# Substitutions in a minibinder against immunity protein 53

The target is immunity protein 53 of a polymorphic toxin system from Sphingobacteriaceae.

Target sequence: MEILKWLTDWYKSNCDGDWEHSYGVKIDTLDNPGWFVNIDLIDTKQDGKMISIKVENTDDDWYSIKSDGSVFEAYGDFSKLPFLISKFKEFVESTNVP

Starting binder sequence: NNQMINKMITIVEILIIIVKILLKFLREQGFEHSPLAKFLRMILKQLHAIRNILRAMRQGKIGELIEFKNESEKYRSKDGKKWKKKQ

Predicted starting complex, target first:
Amino acid sequence: MEILKWLTDWYKSNCDGDWEHSYGVKIDTLDNPGWFVNIDLIDTKQDGKMISIKVENTDDDWYSIKSDGSVFEAYGDFSKLPFLISKFKEFVESTNVP
Amino acid sequence: NNQMINKMITIVEILIIIVKILLKFLREQGFEHSPLAKFLRMILKQLHAIRNILRAMRQGKIGELIEFKNESEKYRSKDGKKWKKKQ
Repeated sequence: MEILKWLTDWYKSNCDGDWEHSYGVKIDTLDNPGWFVNIDLIDTKQDGKMISIKVENTDDDWYSIKSDGSVFEAYGDFSKLPFLISKFKEFVESTNVP
Repeated sequence: NNQMINKMITIVEILIIIVKILLKFLREQGFEHSPLAKFLRMILKQLHAIRNILRAMRQGKIGELIEFKNESEKYRSKDGKKWKKKQ
């Protein structure tokens, strides 16, 4: 599986001795049930990049991807964790770096 | 007006640079875990938050930013990390 390796490499690329003391990646569960992924964008190449996508097909097939420019927040049903991380990868790769 | 907002963003970015330089100096001196470094990181987080608000104002997206923060806070309340179900 390459998506976790990709996320690890993204995180490592942002560790500069300062960033990781304040920012990072959080993955947690929801009582829906579901998954929550929270990734800080401040001072990364994605700083300032916004997105808002919400898909609600059924109680077992839904997700929400949001960014206010400082944080990428993704939510999904209990089967969606690899999907949500893949959406972060798409978000990162859809914009050229500054 | 966008000229004023741009000037405010420039000031905040200069302050961010100054704080980052101070943090780099403390790190190079072995004080990256000191109370002073921790305080400066807290200041840096506030400056980043102000810059994000100013960017949203410049783009006319302040309402979207407010909704984002409100949904995030409600969703991650102290009693649960729950995404609200839709009917």

All structures and binding effects described here are computed predictions, not experimental measurements.

## Helices 1 and 2 and their neighbours

Design 1 applies R27Q+R55Y+K86H to the starting binder. Binder R27 lies against target G17 and forms a salt bridge with target D18, binder R55 pairs with target D47, and binder K86 has no stable contact. In this model, the substitutions appear to leave the binder worse at binding the target. The variant cannot be placed reliably, plausibly because two arginines facing acidic residues are gone. The starting binder remains the current lead.

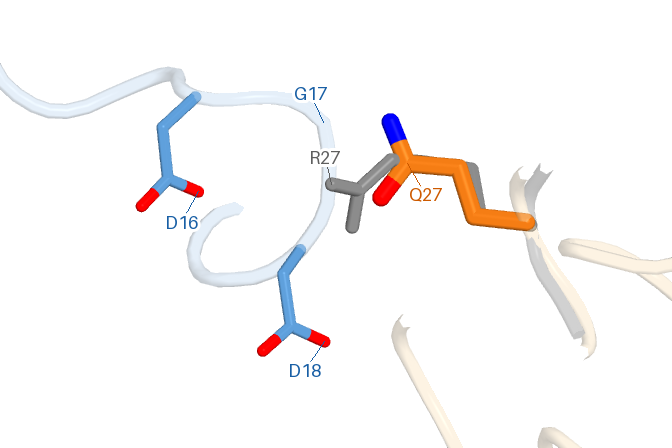
R27Q beside target D16, G17 and D18, with the old side chain in gray, the new one in orange and target residues in blue. Each close-up shows one of several predicted models, with close polar atoms joined by dashes; some don't hold up in repeat predictions, and the text doesn't count them.

Design 2 carries H33Y+N52Y+A56Y. Binder H33 grazes target H21, while on helix 2, N52 only brushes target D68, G69 and S70, and A56 has no lasting partner. For binding to the target, the combination is predicted to be beneficial, and it becomes the current lead. Binder Y33 rests on target H21, and binder Y56 meets target M50 and hydrogen-bonds to the target D68 backbone. Binder Y52 lies against target I42, G69 and S70, with hydrogen bonds to target D47 and the backbone of target G48, G69 and S70. Together, the tyrosines probably fill space that smaller residues leave open, outweighing the lost salt bridges from binder R51 and R55 to target D43 and D47, respectively.

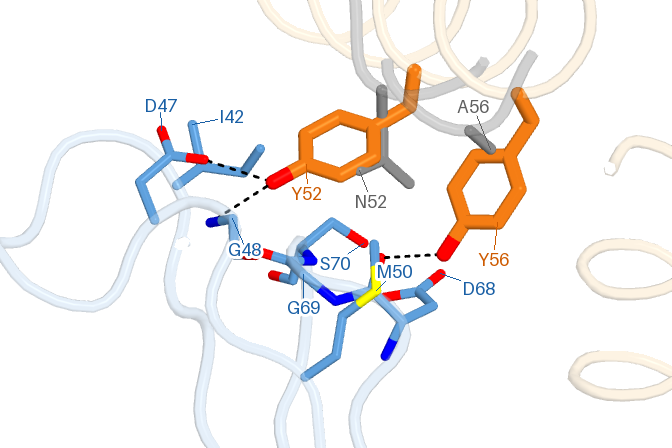
N52Y+A56Y with target I42, D47, G48, M50 and D68 to S70.

Design 3 introduces Y52A+F68L+Q87E. Binder Y52 holds the network just described, and terminal Q87 has no stable contact. On helix 3, F68 covers target K66, S67, D68, V71 and E73, with a backbone hydrogen bond to target K66. Checked in silico, this looks like a major downgrade. No dependable complex emerges; losing two well-embedded aromatic rings is the likely cause, although their effects cannot be separated.

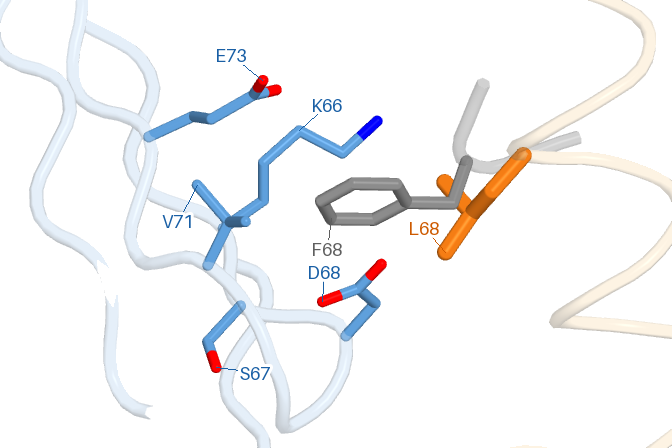
F68L with target K66, S67, D68, V71 and E73.

Design 4 makes K20E+E32R+L65Y. Binder K20 forms a salt bridge with target D43, binder loop residue E32 touches and hydrogen-bonds to target H21, and binder L65 leans on target D68. Predicted affinity is compromised relative to the current lead. Binder E20 now puts a negative charge near target D43, binder R32 moves to target G17, and binder Y65 scarcely reaches target D68. Binder H48 also loses its hydrogen bond to target Y23. Turning an attraction into a repulsion probably contributes.

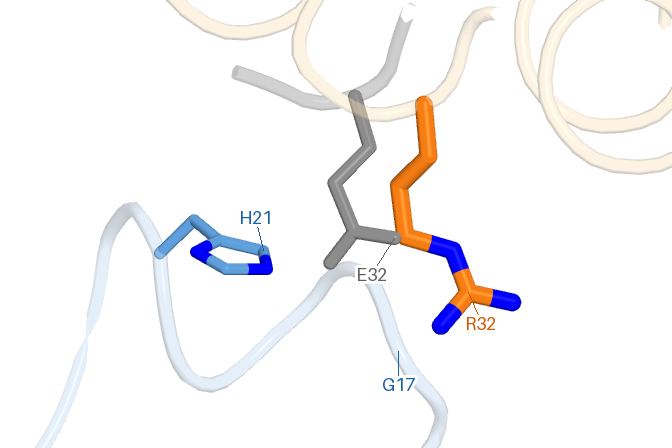
E32R with target G17 and H21.

## Helix 3 and the target strands

Design 5 combines R27I+E71D+S72D+Q87N. Binder R27 engages target G17 and D18, and binder Q87 has no regular partner. On helix 3, E71 pairs with target K54, and S72 hydrogen-bonds to target K66 and E73. The variant is predicted to bind much less strongly than the current lead. Its placement is uncertain, but losing the arginine, shortening the acid at position 71 and adding an acid near target E73 could all hurt.

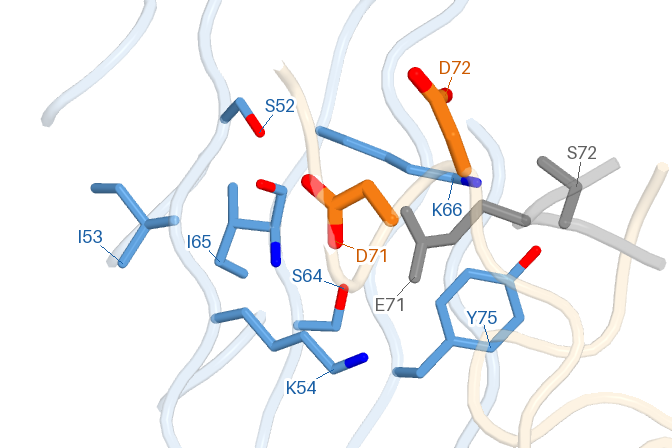
E71D+S72D, laid onto the earlier design's pose, near target K54, S64, K66 and Y75.

Design 6 carries L65V+Y75F+D79A. Binder L65 contacts target D68, and binder loop residue D79 contacts target D31. Binder Y75 sits against target W62, S64 and Y75, hydrogen-bonding to the serine. Were the binder to take on these substitutions, the expected result would be weaker binding. Binder F75 meets target L30 and Y75, while binder V65 and A79 disengage. The pose shifts, bringing binder K85 to target E56 and D59 but costing binder Y52, F68 and E71 some interactions. The tyrosine hydroxyl may help hold helix 3 in register.

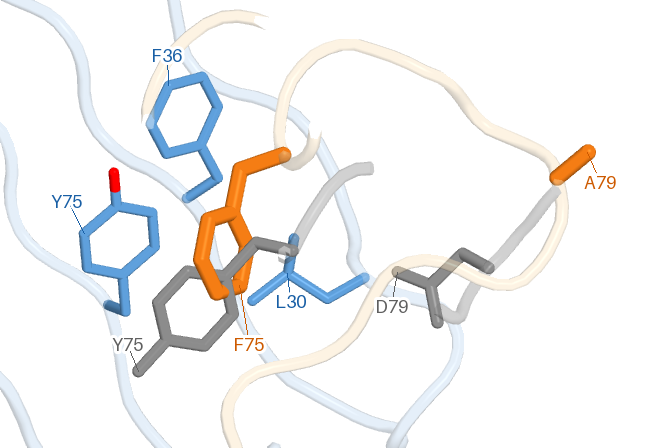
Y75F+D79A near target L30, F36 and Y75, with the old binder laid onto the new pose.

Design 7 tests R41L+Y75W+D79A. On helix 2, R41 lies against target H21; binder Y75 and D79 have the contacts given above. In this model, the set appears to weaken binding. Binder L41 retains target H21, binder W75 meets target L30, W62 and Y75, and binder A79 reaches target L30. Binder H48 gains target Y23, but binder Y52 leaves target I42. Like phenylalanine, tryptophan gives up the bond to target S64, a possible common cause, although both designs also contain D79A.

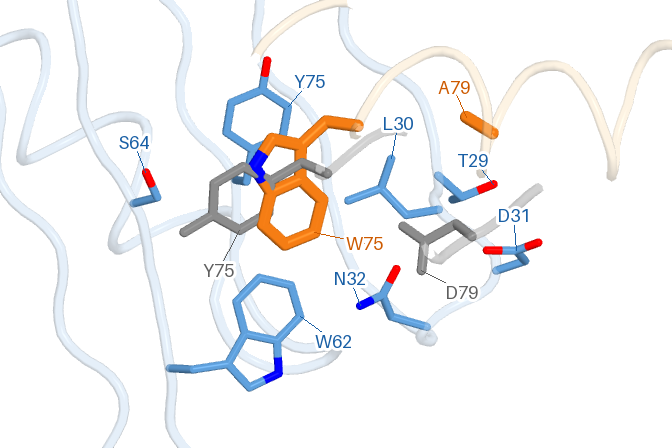
Y75W+D79A with target T29 to N32, W62, S64 and Y75.

Design 8 introduces Q3K+K78H+K82A. In the current lead, Q3 on helix 1 and K82 on helix 4 lack stable contacts, and K78 on helix 3 just grazes target N32. The computed effect on binding is beneficial, and all three are carried forward. Binder H78 only brushes target D31, and the other two remain unengaged, so the contacts do not explain the gain.

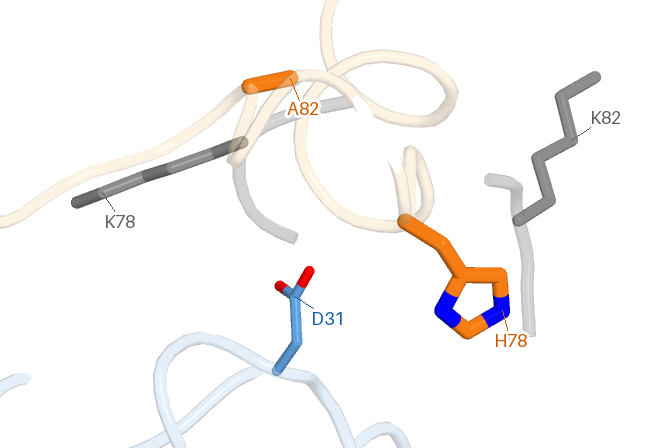
K78H+K82A and target D31, with the old binder laid onto the new pose.

Design 9 makes H48M+E71R+R76Y. On helix 2, H48 touches target I42 and hydrogen-bonds to target Y23. Binder E71 forms salt bridges with target K54 and K66, and binder R76 rests on target F36. In silico, the set looks like a severe downgrade, and no trustworthy arrangement is found. Methionine cannot reproduce histidine's hydrogen bonding, and arginine at position 71 would probably be repelled by the target lysines.

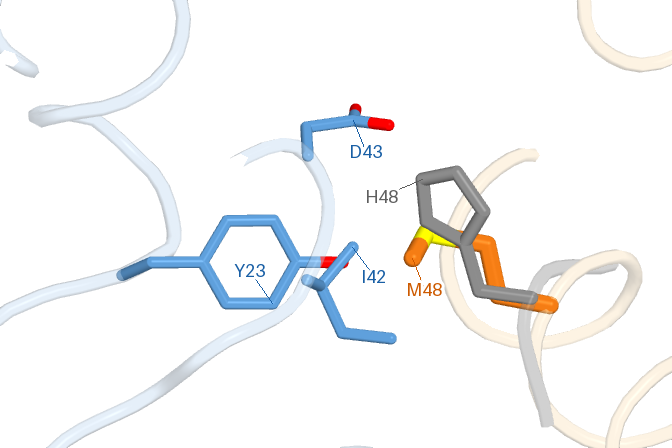
H48M, laid onto the earlier design's pose, with target Y23, I42 and D43.

## Helix 4 and the preceding loop

Design 10 carries N6S+L36M+D79G+K81P. Binder N6, L36 and, by this stage, D79 have no persistent contacts, while K81 on helix 4 skims target D31. Predicted affinity is improved, making this the current lead. Binder P81 settles against target E56 and W62, and binder G79 makes a backbone hydrogen bond with target N32. Glycine and proline may favor a turn that presents the proline ring to the tryptophan. The gain comes despite binder E32 approaching the like-charged target E20.

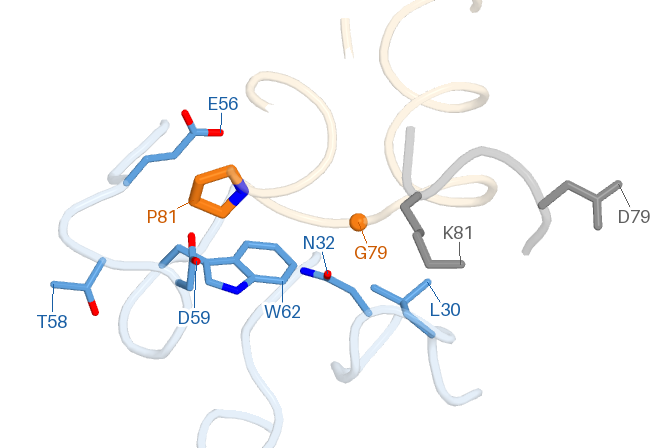
D79G+K81P near target N32, E56, D59 and W62, with the old binder laid onto the new pose.

Design 11 applies R58E+K69M+W83Y on helices 2, 3 and 4, at positions with no stable target contact in the current lead. The variant is modelled to bind less strongly. Binder Y83 reaches target N32 and binder A82 meets target D59, but the bond between binder G79 and target N32 disappears. The tyrosine may disturb this loop, and the lower positive charge may suit the acidic target poorly.

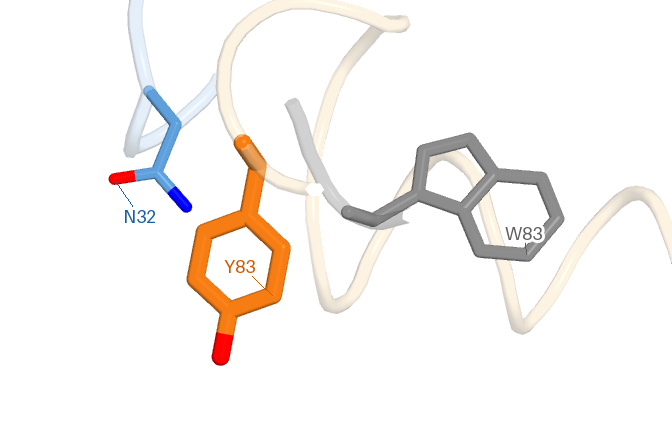
W83Y with target N32.

## Helix 2 and the target loops

Design 12 combines L23F+Y52W+F68V. On helix 1, L23 lightly touches target D18. Binder Y52 spans the target loops around D47 and G69, and binder F68 covers the patch from target K66 to E73. Adopting these substitutions would bring a large predicted loss of binding. The model cannot settle on a complex. Tryptophan may be too bulky for the tyrosine site and lacks its hydroxyl, while valine is probably too small to replace phenylalanine.

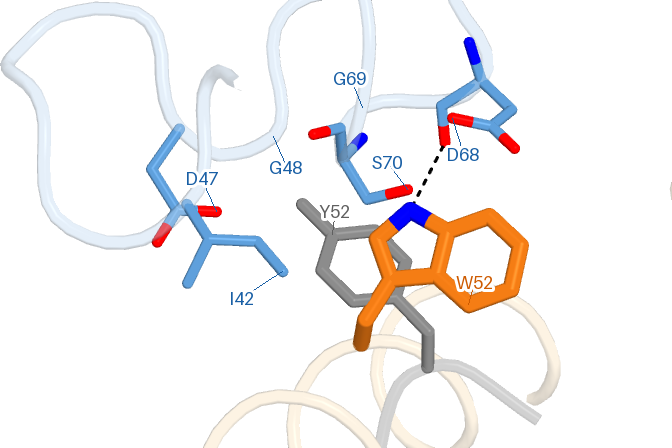
Y52W with target I42, D47, G48 and D68 to S70.

Design 13 tests Y52E+P81D. Binder Y52 holds the same loop contacts, and binder P81 lies against target E56 and W62. In this model, the pair appears to leave the binder far worse at binding, with no reliable placement. Each substitution replaces a ring with a carboxylate near a target acid, D47 or E56, so repulsion probably compounds the lost packing.

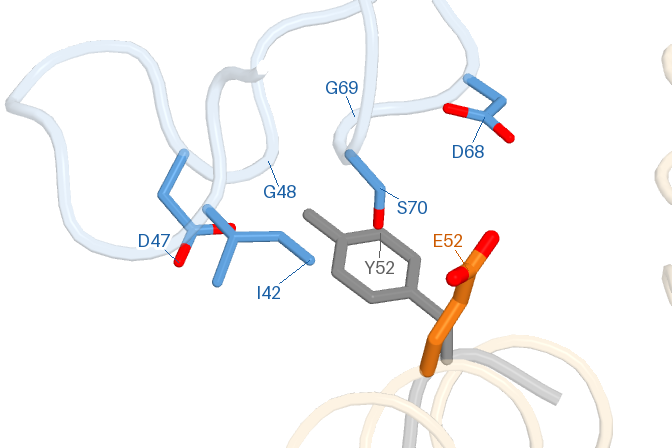
Y52E with target I42, D47, G48 and D68 to S70.

Design 14 introduces L44K+H78F. On helix 2, L44 has no lasting contact, and binder H78 only skims target D31 and N32. For binding to the target, the pair is predicted to be beneficial, and it joins the current lead. Binder K44 forms a salt bridge with target D18, which binder R27 gives up. Binder F78 has no stable partner, and binder G79 loses its bond to target N32. Position 44 may serve the aspartate better than position 27, although neither substitution is tested alone.

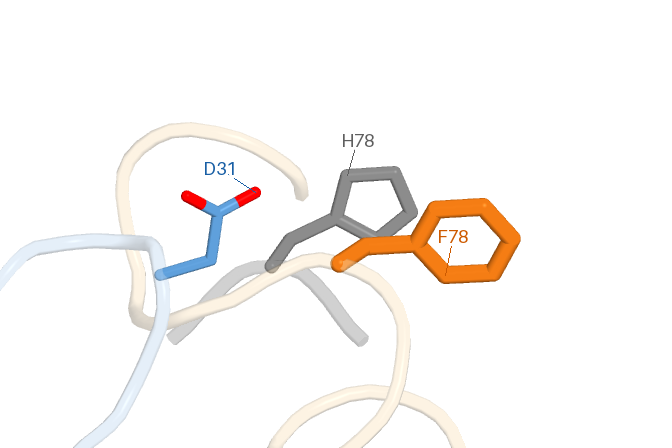
H78F with target D31.

Design 15 makes H48R+R76M. Binder H48 now touches target I42 and hydrogen-bonds to target D43, while binder R76 still rests on target F36. Checked computationally, this looks like a steep downgrade, and the bound arrangement is unresolved. Arginine's charge should suit target D43, so its length may be the difficulty. That would fit the methionine result, but both designs also replace binder R76.

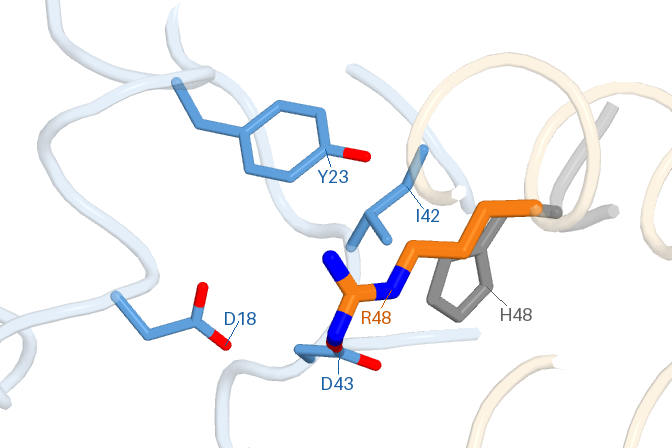
H48R with target D18, Y23, I42 and D43.

## The edges of the interface

Design 16 carries K69Q+G79H. Binder K69 has no regular partner, and binder G79 just reaches target N32. Computed affinity is compromised. Binder Q69 stays unengaged, and binder H79 grazes target D31. Nearby, binder W83 moves onto target E56 and W62, while binder Y75 loses target W62 and S64 and binder P81 loses target E56. A side chain at position 79 may reshape the loop and displace its neighbours.

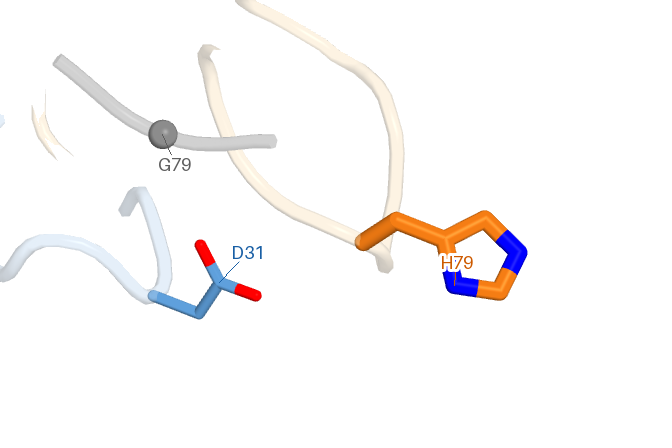
G79H and target D31, with the old binder laid onto the new pose.

Design 17 applies K20W+R76Y. Binder K20 pairs with target D43, and binder R76 contacts target F36. The variant is expected to bind less strongly than the current lead. Binder W20 only brushes target D18, whereas binder Y76 keeps target F36 and adds a hydrogen bond to target D28, and binder K44 picks up target D43. These gains apparently do not repay the removal of two positive charges.

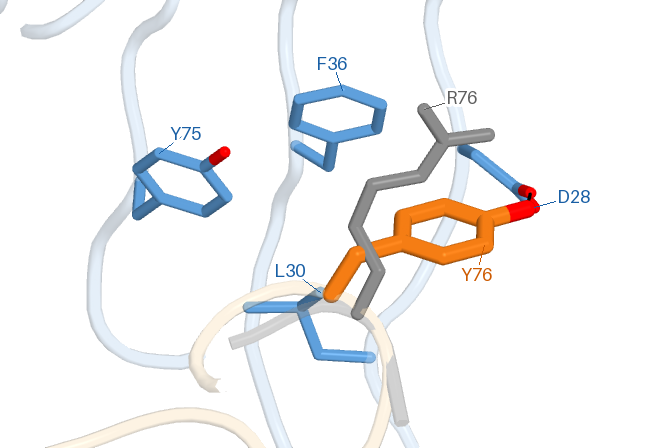
R76Y with target D28, L30, F36 and Y75.

Design 18 combines L23H+P81N+K84E. Binder L23 skims target D18, binder P81 sits on target E56 and W62, and binder K84 has no stable contact. Were the binder to take on this set, the modelled result would be a large loss of binding. Binder H23 meets target D18 and binder K44 gains target D43, but binder N81 only grazes target K54, and binder Y75 also leaves target W62. Uncovering that tryptophan and adding negative charge are plausible causes.

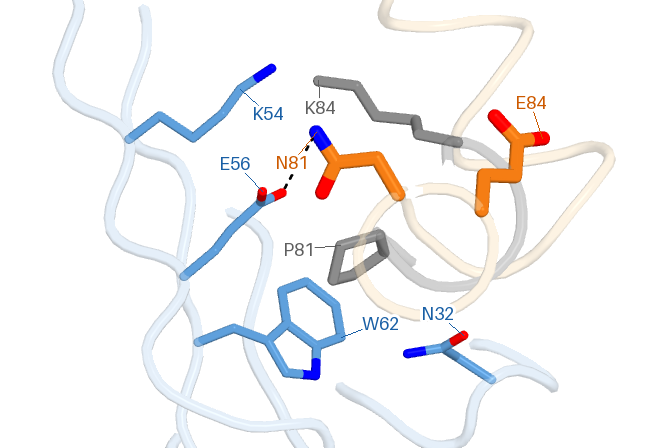
P81N+K84E with target N32, K54, E56 and W62.

## The interface as a whole

Design 14 is the best overall, with a confidently modelled interface and far better predicted binding than the starting binder. It carries Q3K+N6S+H33Y+L36M+L44K+N52Y+A56Y+K78F+D79G+K81P+K82A.

Final binder sequence: NNKMISKMITIVEILIIIVKILLKFLREQGFEYSPMAKFLRMIKKQLHAIRYILRYMRQGKIGELIEFKNESEKYRSFGGPAWKKKQ

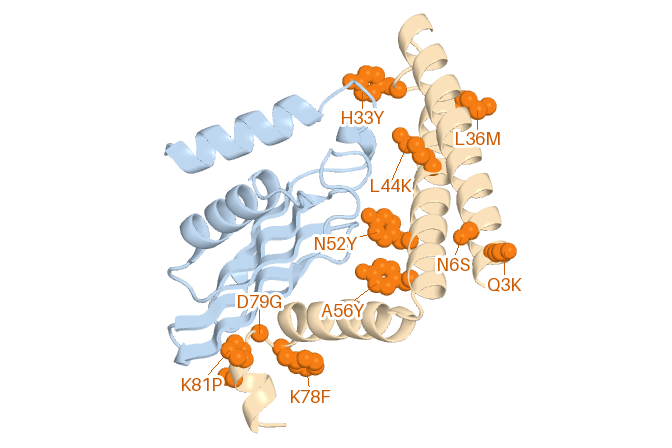
The final complex, with the target in pale blue, the binder in pale orange and side chains that differ from the start as orange spheres.

Because every design changes several residues, preferences at single positions are inferences. The predictions favor an aromatic center on binder helices 2 and 3: tyrosine at 52 to fill and hydrogen-bond the site between target I42, D47 and S70, tyrosine at 56 against target M50 and D68, and phenylalanine at 68 over target K66 and V71. Further out, they favor binder Y33 on target H21, and binder Y75 and P81 on target W62, with glycine at 79 between them.

They also favor locally matched polar groups. Binder K20, K44 and R51 face target D43, D18 and D47, respectively, whereas binder E71 supplies an acid for target K54 and K66. Compact hydrogen-bonding side chains, histidine and serine, suit binder positions 48 and 72. The predictions argue against acids at binder positions 20, 52, 72 and 81, a positive charge at 71, long side chains at 48, smaller aliphatic residues at 68, and replacing binder Y52, Y75, R76 or P81.